Target, the late competence development protein ComFB from Chromatiaceae (possibly one domain of it): MLSSIGNYFERLVMERIHGVLGENGSEFDTTYIEDLACVALNYLPPRYVRHAVDLASHLSDSDHRNMREEVSDAVNFAIATTQRRQGARDENLE

Starting binder, a 120-residue nanobody: QVQLVETGGGLVQAGGSLRLSCAASGNIDTIAVNGWFRQAPGKQRELVAAIRRLGLINYADSVKGRFTISRDNTKGSVYLQMNSLKPEDTAVYYCAALVEAPDSSLTWYWGRGTQVTVSS

Backbone model:
């Protein structure tokens, strides 16, 4: 396991997921949240870094906006396409 | 505030084709994801196909290679072309839209559904 490397999008994806689901009361289903994060990260281009703060310091304001839009689009699609885990339910809606 | 209206359902023999249409009106620029869902009698509603603003598409495994989702951004219309239909495709088909509000919250909007019946 590479403990010193991470995907830069991971924090942004988790922030977006919690922002959306916290209002719907679904935030306590960690398996569902992890499934959403996996789906969303797989829709995003790879962005692995050793030092997230160093990458962030090299990005313009427009780069940050574009990355947040990419994350929002990926998370929205993950929500639309991922089945909720509870009791083998087939619905992705709530 | 989005309204969705499905058309194109009906009765068809196995192996046949149908094309479903979904007209969207209202604040359609706020739609993040368009989708088709279906619900067979006695079963839970399931995703059939989805298409997002940037063109990525997802299909249920049971319809891959037979169904095609598309969107006409000029008309605000979404389509589901269904080929090689099987009796197990019999269901009410719903057009759906996941709408992103300015505060980043998400809301699903649904059409009333259109019946698709595939006879053997």
């Amino acid at each position: 396991m590479l403990s010193s490397i991470g995907n830069y999008f991971e924090r942004l994806v988790m922030e977006r997921i919690h922002g959306v689901l916290g209002e719907n009361g679904s935030e306590f289903d960690t398996t569902y949240i992890e499934d959403l994060a996996c789906v969303a990260l797989n829709y995003l281009p790879p962005r692995y870094v050793r030092h997230a703060v160093d990458l962030a310091s090299h990005l313009s304001d427009s780069d940050h906006r574009n990355m947040r839009e990419e994350v929002s689009d990926a998370v929205n699609f993950a929500i639309a396409t991922t089945q909720r885990r509870q009791g083998a339910r087939d619905e992705n809606l709530e | 505030q989005v309204q969705l209206v499905e058309t194109g359902g009906g009765l068809v023999q196995a192996g046949g084709s149908l094309r479903l249409s979904c007209a969207a009106s209202g604040n359609i620029d706020t739609i993040a994801v368009n989708g088709w869902f279906r619900q067979a009698p006695g079963k839970q509603r399931e995703l059939v196909a989805a298409i997002r603003r940037l063109g990525l598409i997802n299909y249920a495994d049971s319809v891959k290679g037979r169904f095609t989702i598309s969107r006409d951004n000029t008309k605000g219309s979404v389509y589901l072309q269904m080929n090689s239909l099987k009796p197990e495709d019999t269901a009410v088909y719903y057009c759906a839209a996941l709408v992103e509000a300015p505060d980043s919250s998400l809301t699903w909007y649904w059409g009333r559904g259109t019946q698709v019946t595939v006879s053997s």

The site in question spans helical target residues (R16 to V20, Y43 and E69 to T81) and a stretch of strand and loop from G87 to L93. Both chains are numbered sequentially, with no antibody numbering scheme. Every structure and outcome here is computed, and no measurement stands behind them.

Each trial makes one edit to the incumbent, the best binder so far. At first this is the starting design, which has no reliably modelled pose on the target.

## Trial 1

If the binder carried I51K in CDR2, would its predicted binding get stronger?

Prediction: No, it would weaken. Neither version docks convincingly, so contacts cannot say why. The edit is dropped.

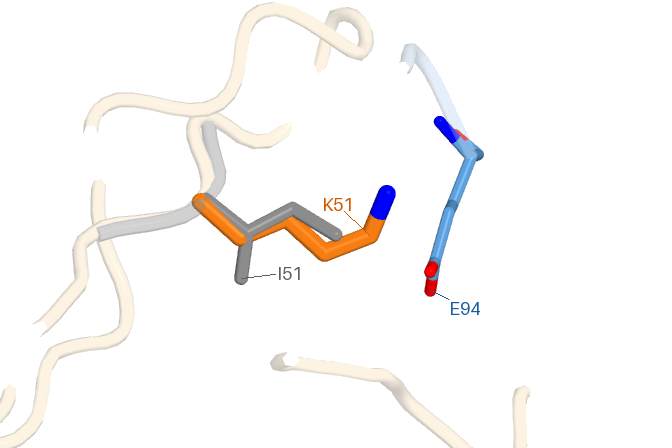
I51K near target E94, with the starting binder laid onto the variant's pose; in all close-ups the old side chain is gray, the new one orange and target residues blue. Each close-up shows one of several predicted models, with close polar atoms joined by dashes; the text follows the consensus of the predictions, so the two can differ.

## Trial 2

Compared with the incumbent, does N58D in CDR2 improve modelled binding?

Prediction: No, it is on a par. Trading an amide for a similarly sized acid leaves the pose unresolved, and N58 stays.

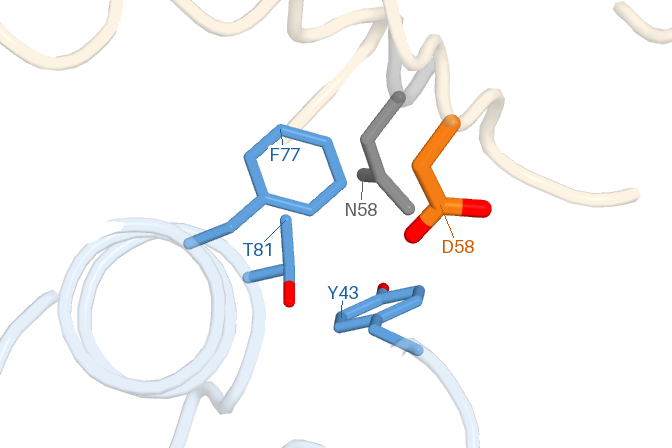
N58D with target Y43, F77 and T81.

## Trial 3

Which way does predicted affinity move with R53Y in CDR2?

Prediction: Downward. An aromatic ring replaces a positive charge, but neither version has a dependable pose to explain the decline. R53 stays.

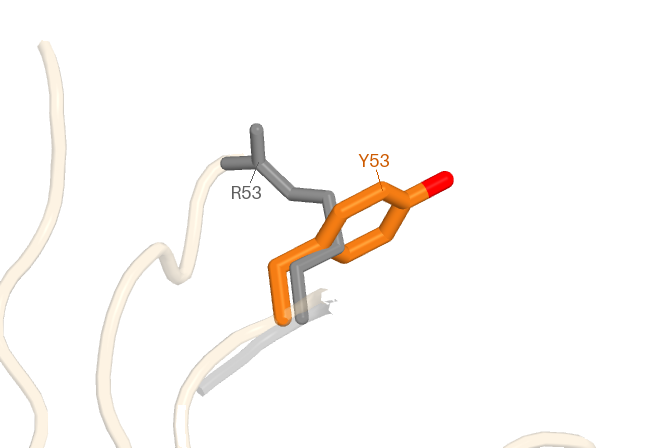
R53Y, with the starting binder laid onto the variant's pose and no target residue near enough to draw.

## Trial 4

Is the CDR2 variant L54F predicted to bind more tightly or more loosely?

Prediction: More loosely. Placement is uncertain with either hydrophobic side chain, leaving the cause unknown. The starting design remains the incumbent.

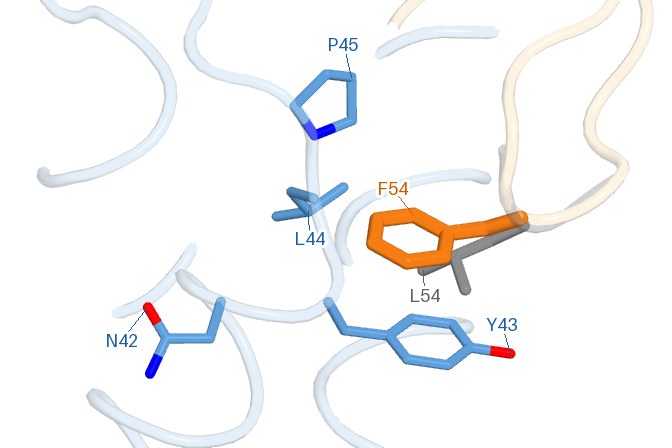
L54F near target N42, Y43, L44 and P45, with the starting binder laid onto the variant's pose.

## Trial 5

Does N58L in CDR2 raise predicted binding?

Prediction: It does. A credible pose emerges, with binder L58 resting against target F77. Leucine probably covers that aromatic ring better than the polar asparagine or aspartate can. N58L is carried forward.

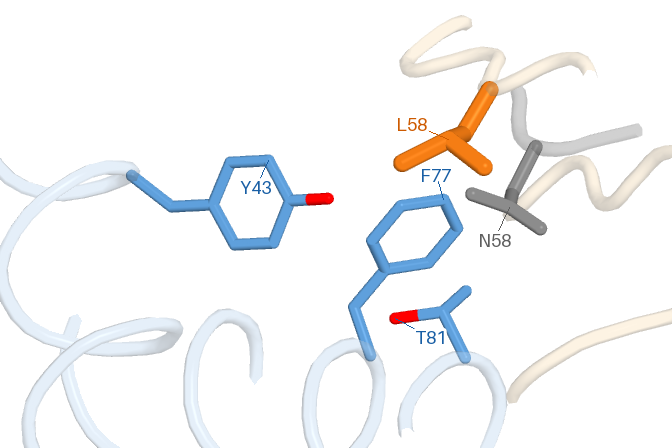
N58L with target Y43, F77 and T81.

## Trial 6

Judge L98A in CDR3: does computed binding drop?

Prediction: Yes, steeply. Binder L98 lies against target A80, and with alanine the pose is no longer reliable. A lone methyl group is probably too short to reach so small a partner. L98 stays.

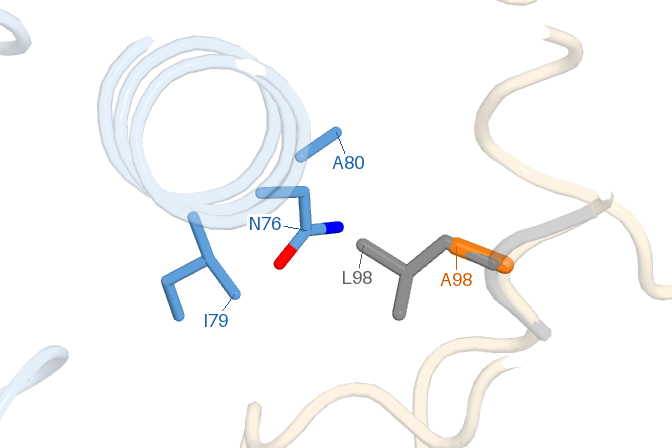
L98A near target N76, I79 and A80, with the variant laid onto the incumbent's pose.

## Trial 7

Would L56R in CDR2 strengthen predicted binding?

Prediction: No, it would weaken it. Binder L56 nestles against target Y43 and F77, while the arginine variant has no settled pose. This aromatic patch seems to prefer a compact hydrocarbon to a long, charged chain. L56 stays.

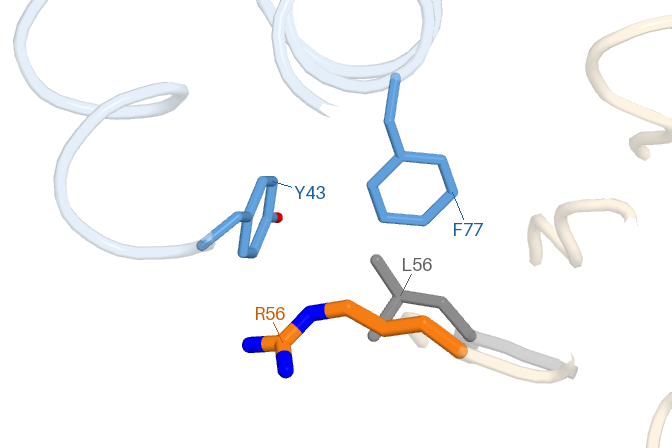
L56R with target Y43 and F77.

## Trial 8

Against the incumbent, does L58I in CDR2 improve modelled binding?

Prediction: No, it declines sharply. Leucine's contact with target F77 gives way to an uncertain pose. Isoleucine is just as greasy but branches closer to the backbone, so shape appears to matter as well as hydrophobicity. L58 stays.

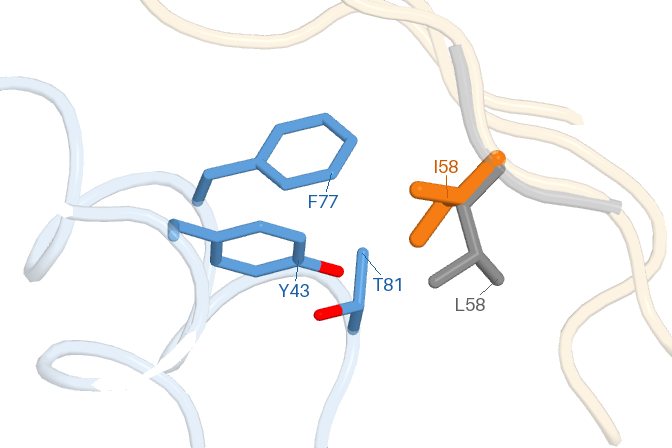
L58I near target Y43, F77 and T81, with the variant laid onto the incumbent's pose.

## Trial 9

Where does predicted affinity go with S104G in CDR3?

Prediction: Upward. Binder S104 only grazes target R16 and V20, whereas G104 hydrogen-bonds to R16 through its backbone. A definite contact in place of a marginal one may account for the gain. S104G joins N58L in the incumbent.

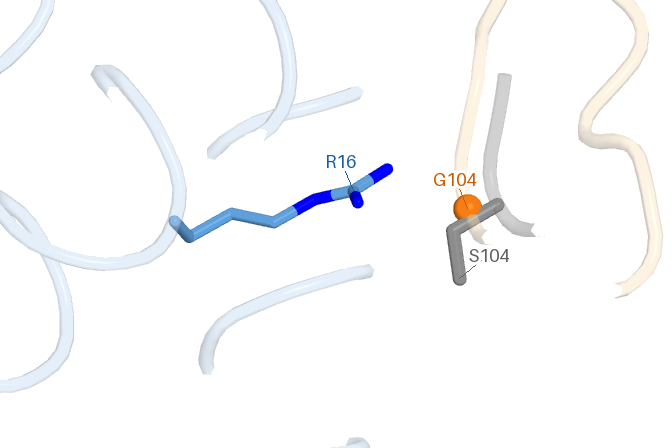
S104G with target R16.

## Trial 10

Does R52S in CDR2 make a tighter or a looser binder in the model?

Prediction: Much tighter. Binder R52 leans on target D73 and F77 without forming a salt bridge. S52 keeps the F77 contact and hydrogen-bonds to D73. The backbones of binder R53 and L54 now bond to D73 too, and binder V33 meets target N76, although binder E100 loses its hydrogen bond to target S72.

The small serine probably lets the loop settle around the carboxylate, surrounding it with hydrogen-bond donors. R52S is carried forward.

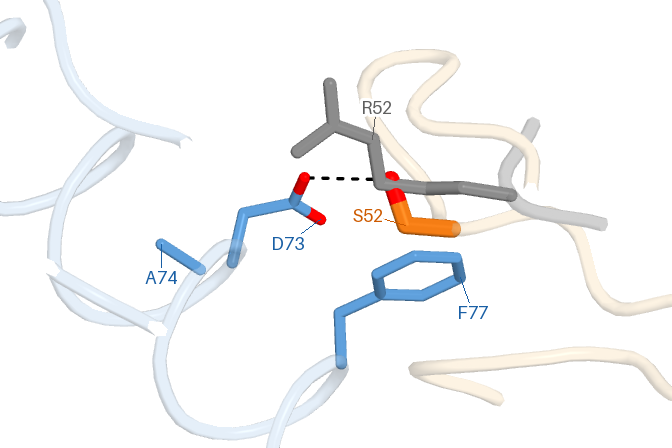
R52S with target D73, A74 and F77.

## Trial 11

Does T107S in CDR3 raise computed binding?

Prediction: It doesn't; binding is flat. Binder T107 touches target R89 and E91, while serine, a methyl group smaller, touches only E91. Binder W110 gains a backbone hydrogen bond to target N92, perhaps offsetting the loss. T107 stays.

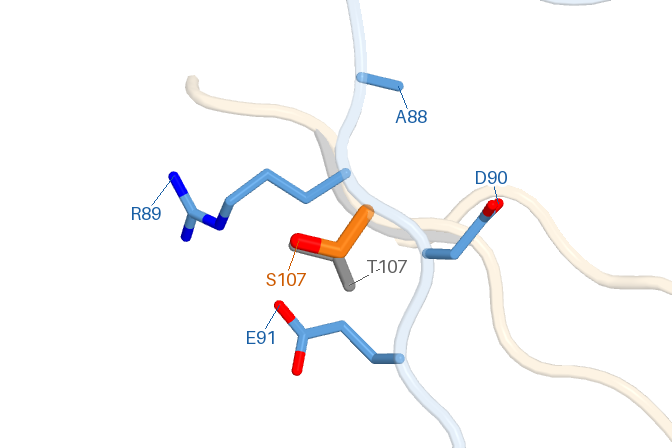
T107S with target A88, R89, D90 and E91.

## Trial 12

Judge G104D in CDR3: does predicted binding fall?

Prediction: No, it holds steady. A salt bridge to target R16 replaces glycine's backbone hydrogen bond, while binder E100 loses a hydrogen bond to target N76. The opposite charges suit each other, but the exchange seems to yield nothing overall. G104 stays.

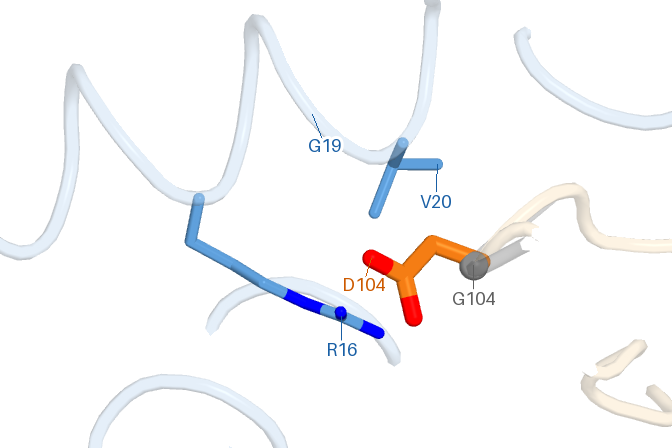
G104D with target R16, G19 and V20.

## Trial 13

If the binder carried G104N in CDR3, would modelled binding get stronger?

Prediction: No, it would stay about the same. Asparagine hydrogen-bonds to target R16 in place of glycine's backbone. Binder E100 again loses its bond to target N76, and binder T107 leaves target R89. The neutral amide fares like the acid, suggesting that charge matters little here. G104 stays.

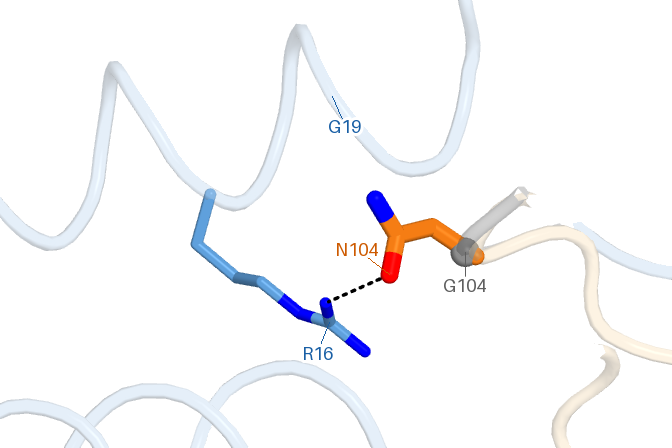
G104N with target R16 and G19.

## Trial 14

Compared with the incumbent, does L98F in CDR3 improve predicted binding?

Prediction: No, it is level. The larger ring keeps leucine's contact with target A80 and adds I79, and binder L56 reaches target A74. However, three binder contacts go: V33 with target N76, E100's hydrogen bond to N76, and G104's to R16. The extra bulk seems to redistribute contacts with no net benefit. L98 stays.

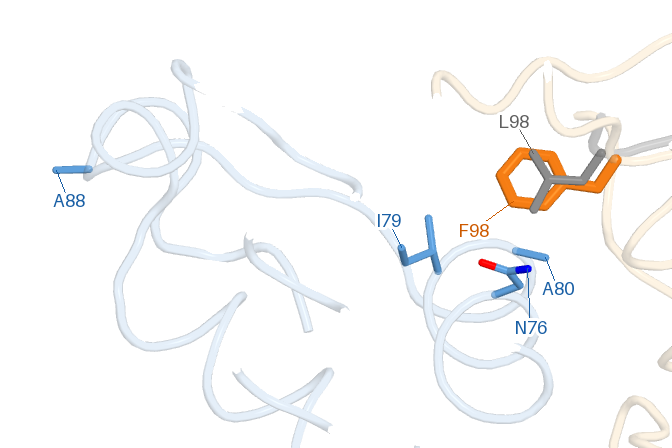
L98F with target N76, I79, A80 and A88.

## Trial 15

Which way does computed affinity move with G104I in CDR3?

Prediction: Nowhere; it stays put. Isoleucine trades glycine's backbone bond to target R16 for packing against R16, G19 and V20. Since a bulky residue matches glycine, the earlier gain over serine is unlikely to come from making room. G104 stays.

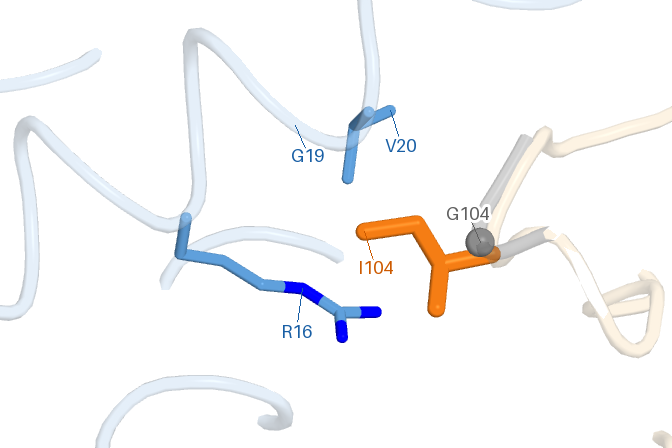
G104I with target R16, G19 and V20.

## Trial 16

Is the CDR2 variant S52Y predicted to be tighter or looser than the incumbent?

Prediction: Far looser. Binder S52 bonds to target D73 and touches F77, but with tyrosine no trustworthy pose remains. Both have a hydroxyl, so size is the likely problem, consistent with bulky arginine also trailing serine. S52 stays.

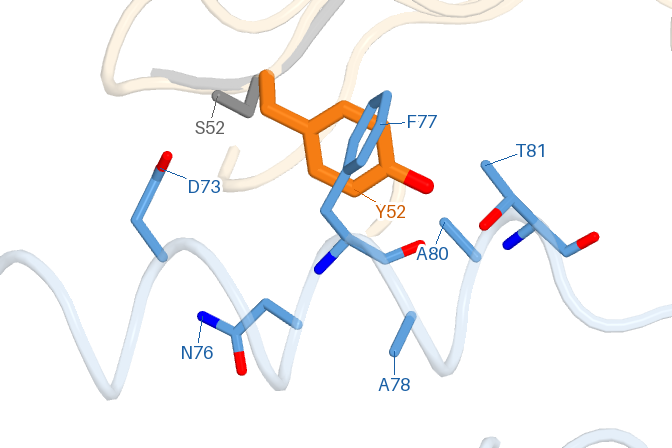
S52Y near target D73, N76, F77, A78, A80 and T81, with the variant laid onto the incumbent's pose.

## The overall best

The best design carries R52S, N58L and S104G. It is predicted to bind far better than the start, and its interface is modelled with confidence.

Final sequence: QVQLVETGGGLVQAGGSLRLSCAASGNIDTIAVNGWFRQAPGKQRELVAAISRLGLILYADSVKGRFTISRDNTKGSVYLQMNSLKPEDTAVYYCAALVEAPDGSLTWYWGRGTQVTVSS

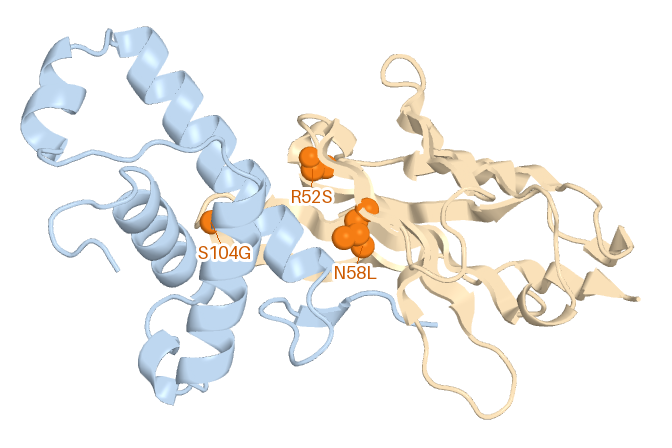
The final complex, with the target pale blue, the binder pale orange and the side chains that differ from the start as orange spheres.

## What this target wants

The predictions favor hydrophobic cover for the helix bearing target F77. Binder V33, A50, S52, L56 and L58 gather around that ring, with L56 also meeting target Y43, and L47 and L58 meeting T81. Leucine is preferred at binder positions 56 and 58. Position 98, over target A80, needs nonpolar reach, which leucine or phenylalanine supplies.

At target D73, the predictions favor a small hydrogen-bonding side chain at binder position 52, supported by the backbones of R53 and L54.

CDR3 extends the modelled interface. Binder E100 forms a salt bridge with target R16 and a hydrogen bond with N76, and binder L106 and W108 pair backbone to backbone with the target strand at R89 to E91, though none of these three binder residues is edited. Position 104 accepts glycine, aspartate, asparagine or isoleucine, each engaging target R16 more fully than serine, and position 107 accepts threonine or serine.

The predictions argue against bulky residues at binder position 52, arginine at 56, isoleucine, asparagine or aspartate at 58, and alanine at 98. I51K, R53Y and L54F also fare worse, but only in the starting design, where no reliable pose explains them.